Client: The target is phosphoribosylglycinamide formyltransferase from Vibrio: MNNIAFLFSGSGSLLESVSELCSDLINNCHLKLVISNNRDVDLDKLHIPKGTEFHIIDHANYQNRLEHESAIEELLMDNDIHLIVLGGYRRIFSQNFVKKFGCITINTHPSILPSFPGDKAQQSAIDYGVRCSGATVHFINNEVDQGPIIAQSIIEVKMGTQESELRKKITNTEKYLIPQAIRLITSGKISFDGTNIVYHSEINESLLYIGK

The starting nanobody is: QVQLVESGGGLVQAGGSLRLSCAVSGRTFSRLTMGWFRQAPGKEREFVAGINGGGSLTYVADSAKGRFTISRDNAKNSVYLQMDSLKPEDTALYYCAATEAPVRDEVALAKYVDYWGQGTQVTVSS

The predicted pose of the binder on its target:
């Protein structure tokens, strides 16, 4: 049984896709812990499953990044977490955190990496005039948005598409992509050794999602 | 400082069973990922089994699946390896290992070991 932590900074729009995945016992995962650094999150719109711990750990309440990360680490260890899912989590972890937890941490980024890394990826794609965009789910390493890629999505970007429209379309593909990545890990088909994805069996699932 | 002390090794006939123990002192045991490795004469050390801090995630080498079971008792600060259906090729020096990293598989565990025990000898006669 795989205990999952979900971390987010925004509205938590991807939480339900993870909790829905874990509600089916065949997927061999439990959503044990949800952490946000957003003290203004709308709790009425969040659907925290029964038995899931929810914590707001605002980085502004800590003297430095190490103390903030220590509070997160305590929750991860106390809840016996086997997989960390960064679902729109915008804080960059320290090298020490990545050395310890990077082997069990995946992130989603709202571009087709390596294009448009970093903040404001959707607006940058719009400003550049791309005809396609998407999302990337990857393990983290010490480089922003550069860990090994697990799966990607692709959507068409028509002329005149606004950032808010693109953001919604990308988020809709992430709702498929993140559960797929989790299933690959929790089924034991892939893992991460801190440097490389380790393939334990043949991957028959598609690692590319073409959205609408 | 973490110290690991193995016990329970010995001589056993093929088809027999043996239970290894590893007592852990020093740091918070319940936060350590624990494992067993072994080294036969003339061979490199190889992974046998691993277990996470909470005890709910275990992984076992293919050569030991169905025969060996790893477990832990956090109240006793101990990790165990139950070895059943022993074969002469299981003859080796068995090491307890620990890491503070919450790794999920043998490849990651081998890279992340922070602490090693001294080992306990298992000899399986034909």
């Amino acid at each position: 049984m795989n205990n999952i932590a979900f971390l987010f900074s925004g509205s938590g729009s991807l939480l339900e896709s993870v909790s829905e995945l874990c509600s089916d016992l065949i997927n061999n995962c439990h959503l044990k812990l949800v952490i946000s650094n957003n003290r203004d999150v709308d709790l009425d719109k969040l659907h925290i499953p029964k038995g899931t711990e929810f914590h707001i750990i605002d980085h502004a309440n800590y003297q430095n990044r190490l103390e903030h990360e220590s509070a997160i680490e305590e929750l991860l260890m106390d809840n016996d977490i086997h997989l960390i899912v960064l679902g729109g989590y915008r804080r960059i972890f320290s090298q020490n955190f990545v050395k310890k937890f990077g082997c069990i941490t995946i992130n989603t980024h709202p571009s087709i990496l390596p294009s448009f890394p970093g903040d404001k990826a959707q607006q940058s794609a719009i400003d550049y005039g791309v005809r396609c965009s998407g999302a990337t789910v990857h393990f983290i390493n010490n480089e922003v948005d550069q860990g090994p890629i697990i799966a990607q999505s692709i959507i068409e970007v028509k002329m005149g598409t606004q950032e808010s429209e693109l953001r919604k379309k990308i988020t809709n593909t992430e709702k498929y992509l993140i559960p797929q990545a989790i299933r690959l890990i929790t089924s034991g088909k892939i893992s991460f050794d801190g440097t490389n994805i380790v393939y334990h069996s043949e991957i028959n699932e598609s690692l590319l999602y073409i959205g609408k | 400082q973490v110290q690991l002390v193995e016990s329970g090794g010995g001589l056993v006939q093929a088809g027999g069973s043996l239970r290894l123990s590893c007592a852990v002192s020093g740091r918070t045991f319940s936060r350590l990922t624990m494992g067993w490795f072994r080294q036969a004469p003339g061979k490199e050390r190889e992974f046998v089994a691993g277990i996470n801090g909470g005890g709910s995630l275990t992984y076992v080498a293919d050569s030991a699946k169905g025969r060996f079971t790893i477990s832990r008792d956090n109240a006793k600060n101990s990790v165990y390896l139950q070895m059943d259906s022993l074969k002469p090729e299981d003859t080796a020096l068995y090491y307890c290992a620990a890491t503070e990293a919450p790794v999920r598989d043998e490849v990651a565990l081998a890279k992340y070991v922070d602490y090693w025990g001294q080992g306990t000898q298992v000899t399986v006669s034909s």

Consultant: Every structure and outcome here comes from a computational prediction, not a measurement.

Client: Numbering sequentially along each chain, is the binder mutation R104I harmful or helpful?

Consultant: Very harmful, the predictions say. The binder's Arg104, in CDR3, hydrogen-bonds to the target's Asn2 and His82 backbone while resting against target Ile104 and Ile185. Isoleucine's side chain cannot make those bonds, and the variant has no reliably modelled position on the target.

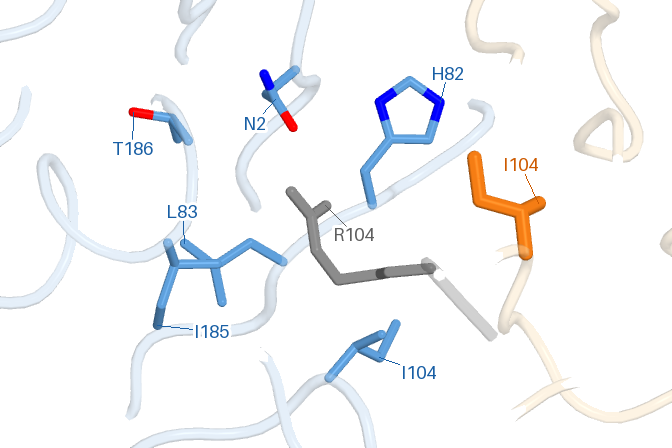
R104I is overlaid on the earlier pose, with the old side chain gray, the new one orange, and target residues including Asn2, His82 and Ile185 blue. The close-ups each come from a single predicted structure, whose polar contacts are dashed; the text goes by what most predictions agree on, which may be fewer bonds.

Client: Before I order N52G with Y112R, does the pair hurt binding?

Consultant: No, it is predicted to help, and this becomes the parent sequence. In CDR2, losing Asn52 removes hydrogen bonds to target Asp80 and His82, and binder Ser56 loses its bonds to both. In CDR3, Tyr112 lies against target Asp193, whereas Arg112 hydrogen-bonds to the target's Lys99 backbone. This round cannot separate the two mutations' effects.

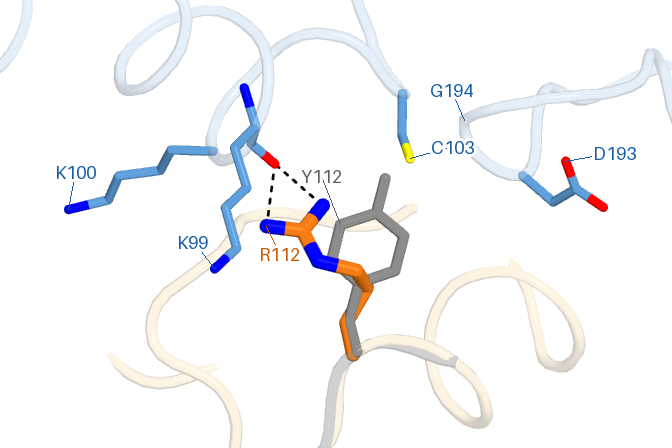
Y112R is shown near target Lys99 and Asp193.

Client: True or false: R104I would outperform this new parent.

Consultant: False, it is expected to fall far short, again without a dependable pose. In this parent Arg104 also bonds to the target's Ile185 backbone, another polar contact that isoleucine cannot supply.

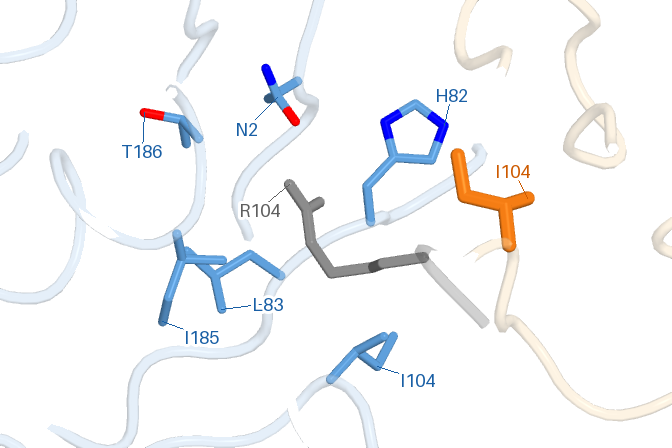
R104I is overlaid on the parent's pose near target Asn2, His82 and Ile185.

Client: Does P102V hurt binding?

Consultant: No, predicted binding improves, so it joins the parent sequence. In CDR3, Pro102 sits against target Lys100, Phe101 and Ile104. Valine keeps the latter two contacts and makes a backbone-to-backbone hydrogen bond with Lys100, plausibly because it has the amide hydrogen that proline lacks. Among other shifts, binder Ser56 regains its bonds, while Arg31 loses a salt bridge to target Asp78.

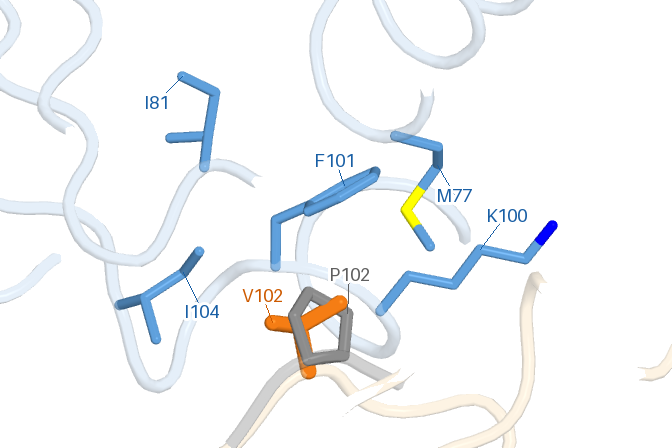
P102V is shown with target Lys100, Phe101 and Ile104.

Client: With Val102 in place, is R104I harmful or helpful?

Consultant: Harmful, by prediction. The isoleucine leans on target His82, but arginine's hydrogen bonds and its contacts with target Ile104 and Ile185 are gone. A short, nonpolar side chain seems unable to span this site.

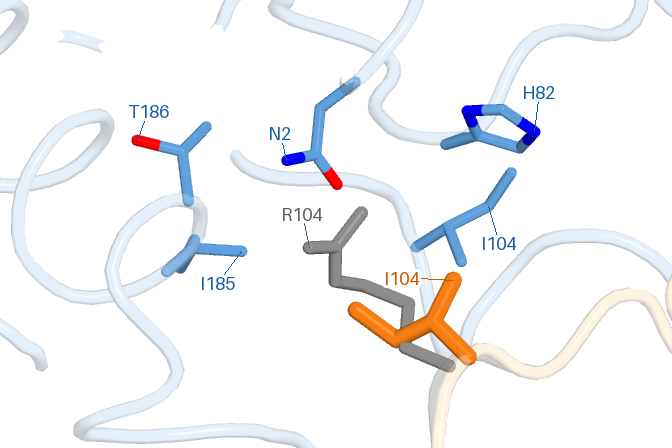
R104I is shown among target Asn2, His82, Ile104 and Ile185.

Client: Before V103S with K111R goes on the order sheet, does it hurt binding?

Consultant: Yes, predicted binding suffers badly. In the parent's CDR3, Val103 touches target Cys103, and Lys111 forms a salt bridge with target Asp193. Serine offers less nonpolar surface, and arginine keeps the charge but changes its shape. The variant's pose is too uncertain to read, and either mutation could be responsible.

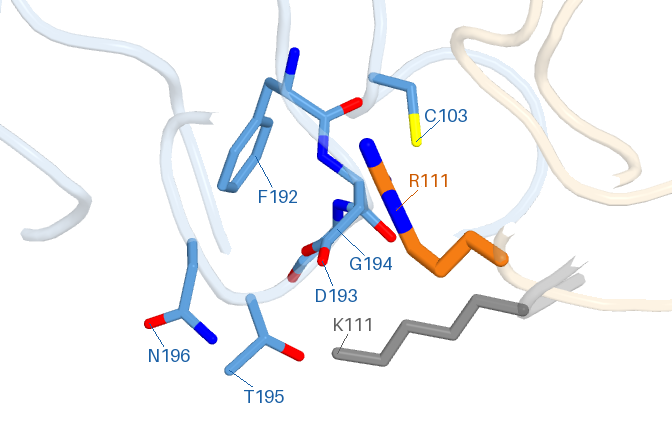
K111R is overlaid on the parent's pose near target Asp193 and Thr195.

Client: True or false: R112S would outperform the parent sequence.

Consultant: False, it is predicted to do far worse. Arg112's bond to the target's Lys99 backbone disappears, and serine finds no lasting partner. The binder also shifts, and its Ala108 leaves target Asp193. Arginine's reach probably helps hold this end of CDR3 in place.

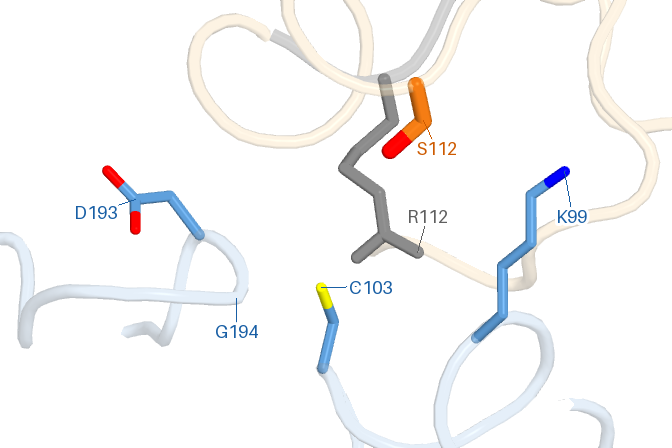
R112S is shown with target Lys99 and Asp193.

Client: Does A101Y hurt binding?

Consultant: Yes, severely in the predictions. Ala101 in CDR3 only grazes target Lys99 and Lys100. Tyrosine settles against Lys99 and some contacts appear elsewhere, but binder Arg112 loses its bond to that residue's backbone, and Ala108 loses target Asp193. The bulky ring may displace a more useful interaction.

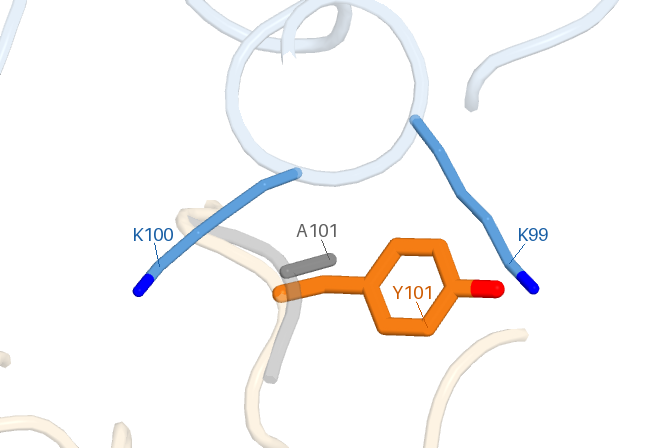
A101Y is shown beside target Lys99 and Lys100.

Client: Is R104L harmful or helpful?

Consultant: Harmful, as modelled. Leucine touches target His82 and Ile104 but gives up arginine's hydrogen bonds to Asn2 and the His82 and Ile185 backbones. Nonpolar contact alone appears insufficient here.

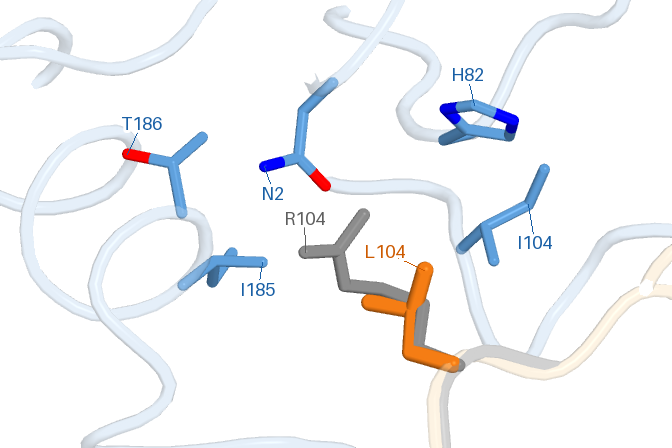
R104L is shown among target Asn2, His82, Ile104 and Ile185.

Client: Before I order R31K, does it hurt binding?

Consultant: No, it is predicted to be essentially neutral, and the parent keeps Arg31. This CDR1 arginine forms salt bridges with target Glu73 and Glu74 and lies against Met77. Lysine retains only the Met77 contact, suggesting that those bridges add little.

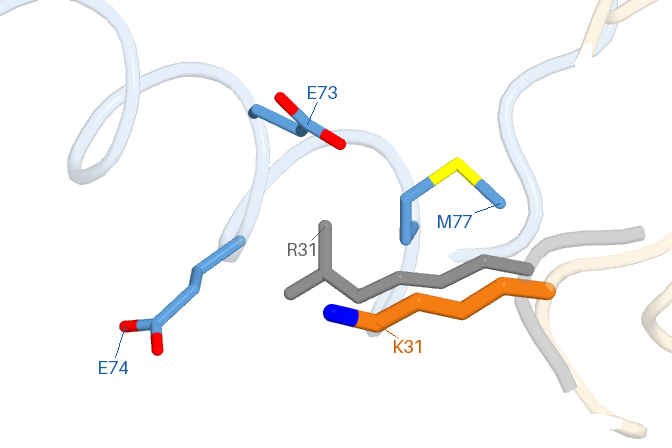
R31K is shown with target Glu73, Glu74 and Met77.

Client: True or false: G55Y with L57I would outperform the parent.

Consultant: False, it is expected to underperform. In CDR2, Gly55 brushes target Asp80, while tyrosine makes no consistent contact. Position 57 rests on target His82 with either side chain. The contacts don't explain the drop; losing glycine's flexibility might matter, but neither mutation is tested alone.

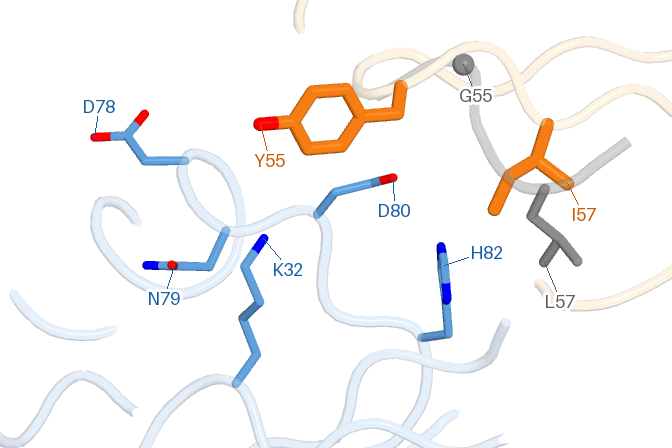
G55Y and L57I are shown near target Asp80 and His82.

Client: Does S56T hurt binding?

Consultant: No, computed binding is essentially unchanged, and Ser56 stays. Both residues hydrogen-bond to target Asp80 and His82, so the shared hydroxyl seems to be what counts, with the extra methyl tolerated.

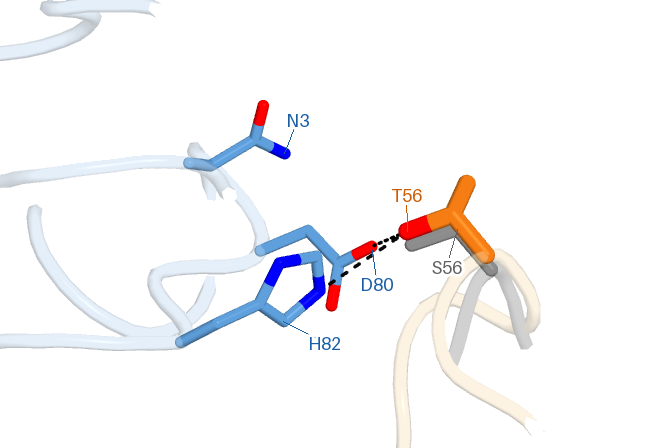
S56T is shown with target Asn3, Asp80 and His82.

Client: Is V102T harmful or helpful?

Consultant: Neither, the predictions suggest, so Val102 stays. Threonine keeps the backbone bond to target Lys100 and the contact with target Ile104, but loses Phe101. Elsewhere, binder Asp114 gains a salt bridge to target Lys99. The tie fits the idea that the backbone bond matters more than a fully nonpolar side chain.

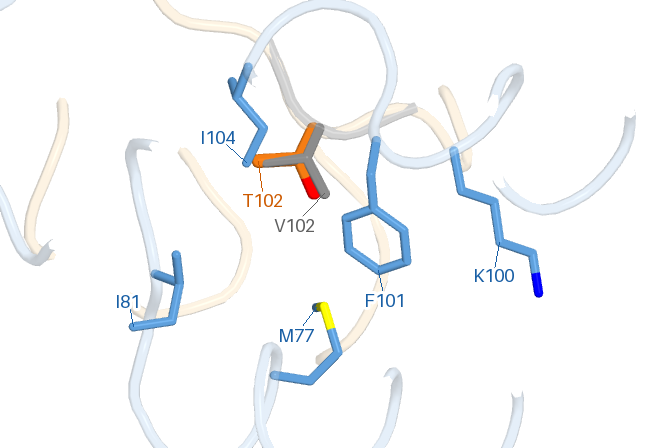
V102T is shown with target Lys100, Phe101 and Ile104.

Client: Before I put G52T on the order sheet, does it hurt binding?

Consultant: No, it actually improves predicted binding and enters the parent sequence. Gly52 has no stable target contact, whereas threonine hydrogen-bonds to target Asp80 and nestles against His82. Binder Gly55 gains a backbone bond to Asp80, and Ser56 a bond to target Asn3, though Arg104 loses its bond to target Ile185. Threonine may help organize CDR2.

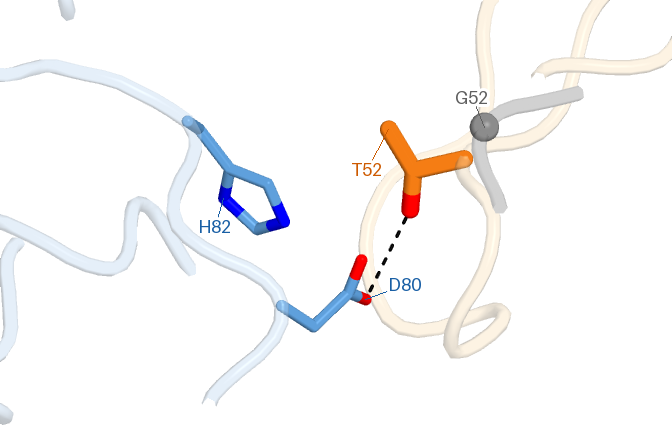
G52T is shown beside target Asp80 and His82.

Client: True or false: R104H with D105H would outperform this parent.

Consultant: False, predicted binding is far weaker. His104 keeps the bond to the target's His82 backbone but loses target Asn2 and Ile185. Binder Asp105 hydrogen-bonds to target Ser191 and His200; His105 touches both but bonds only to His200. Both mutations cost polar contacts, so neither can take sole blame.

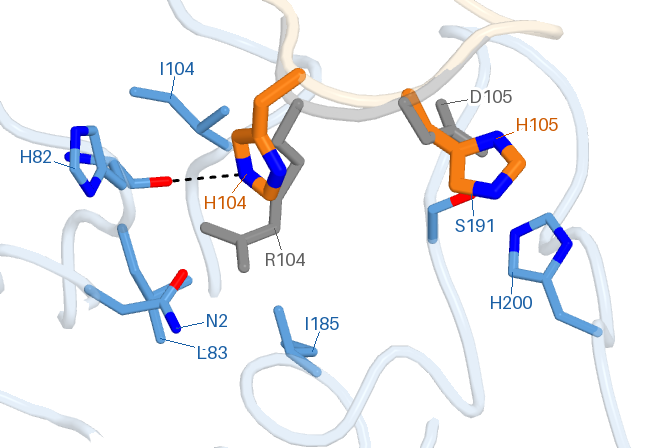
R104H and D105H are shown with target Asn2, His82, Ser191 and His200.

Client: Does R104L hurt binding now that Thr52 is present?

Consultant: Yes, it hurts predicted binding. Leucine again touches target His82 and Ile104 without arginine's hydrogen bonds, and binder Arg31 loses the salt bridge to target Asp78 that it has in this parent. The added CDR2 contacts apparently don't make Arg104 dispensable.

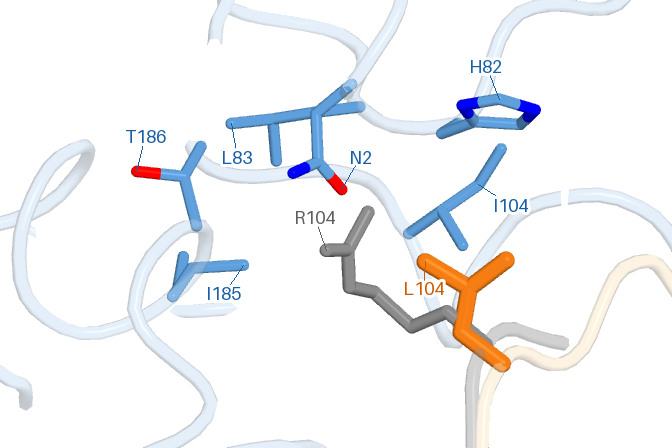
R104L is shown near target Asn2, His82, Ile104 and Ile185.

Client: Which design comes out best overall?

Consultant: The one carrying N52T, P102V and Y112R relative to the start. It is predicted to bind far better than the starting nanobody, with a confidently modelled interface: QVQLVESGGGLVQAGGSLRLSCAVSGRTFSRLTMGWFRQAPGKEREFVAGITGGGSLTYVADSAKGRFTISRDNAKNSVYLQMDSLKPEDTALYYCAATEAVVRDEVALAKRVDYWGQGTQVTVSS

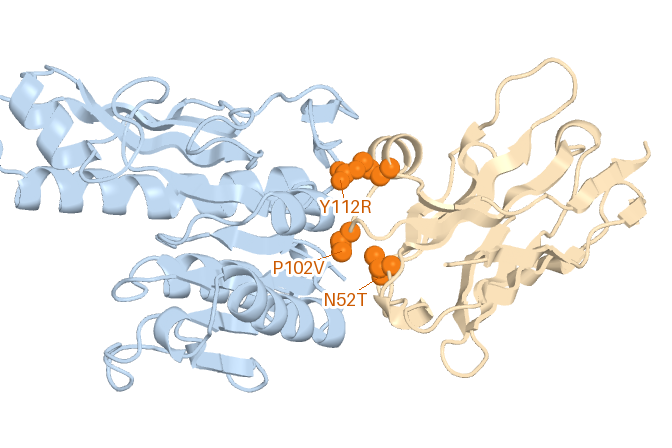
The final complex shows the target in pale blue and the binder in pale orange, with the side chains changed by N52T, P102V and Y112R as orange spheres.

Client: What does this target want from a binder?

Consultant: In CDR3, the predictions favor long side chains that can hydrogen-bond to the target's backbone: Arg104 for His82, along with Asn2, and Arg112 for Lys99. At binder position 102 they favor valine or threonine, which allow a backbone bond to target Lys100. Val103, Asp105 and Lys111 are worth keeping, though the evidence comes only from paired mutations.

In CDR2, they favor small hydroxyl-bearing residues facing target Asp80 and His82: threonine at 52, and serine or threonine at 56. In CDR1, either arginine or lysine at 31 serves against target Met77.

They disfavor isoleucine or leucine at binder position 104, serine at 112 and tyrosine at 101, as well as the pairs V103S with K111R, G55Y with L57I, and R104H with D105H.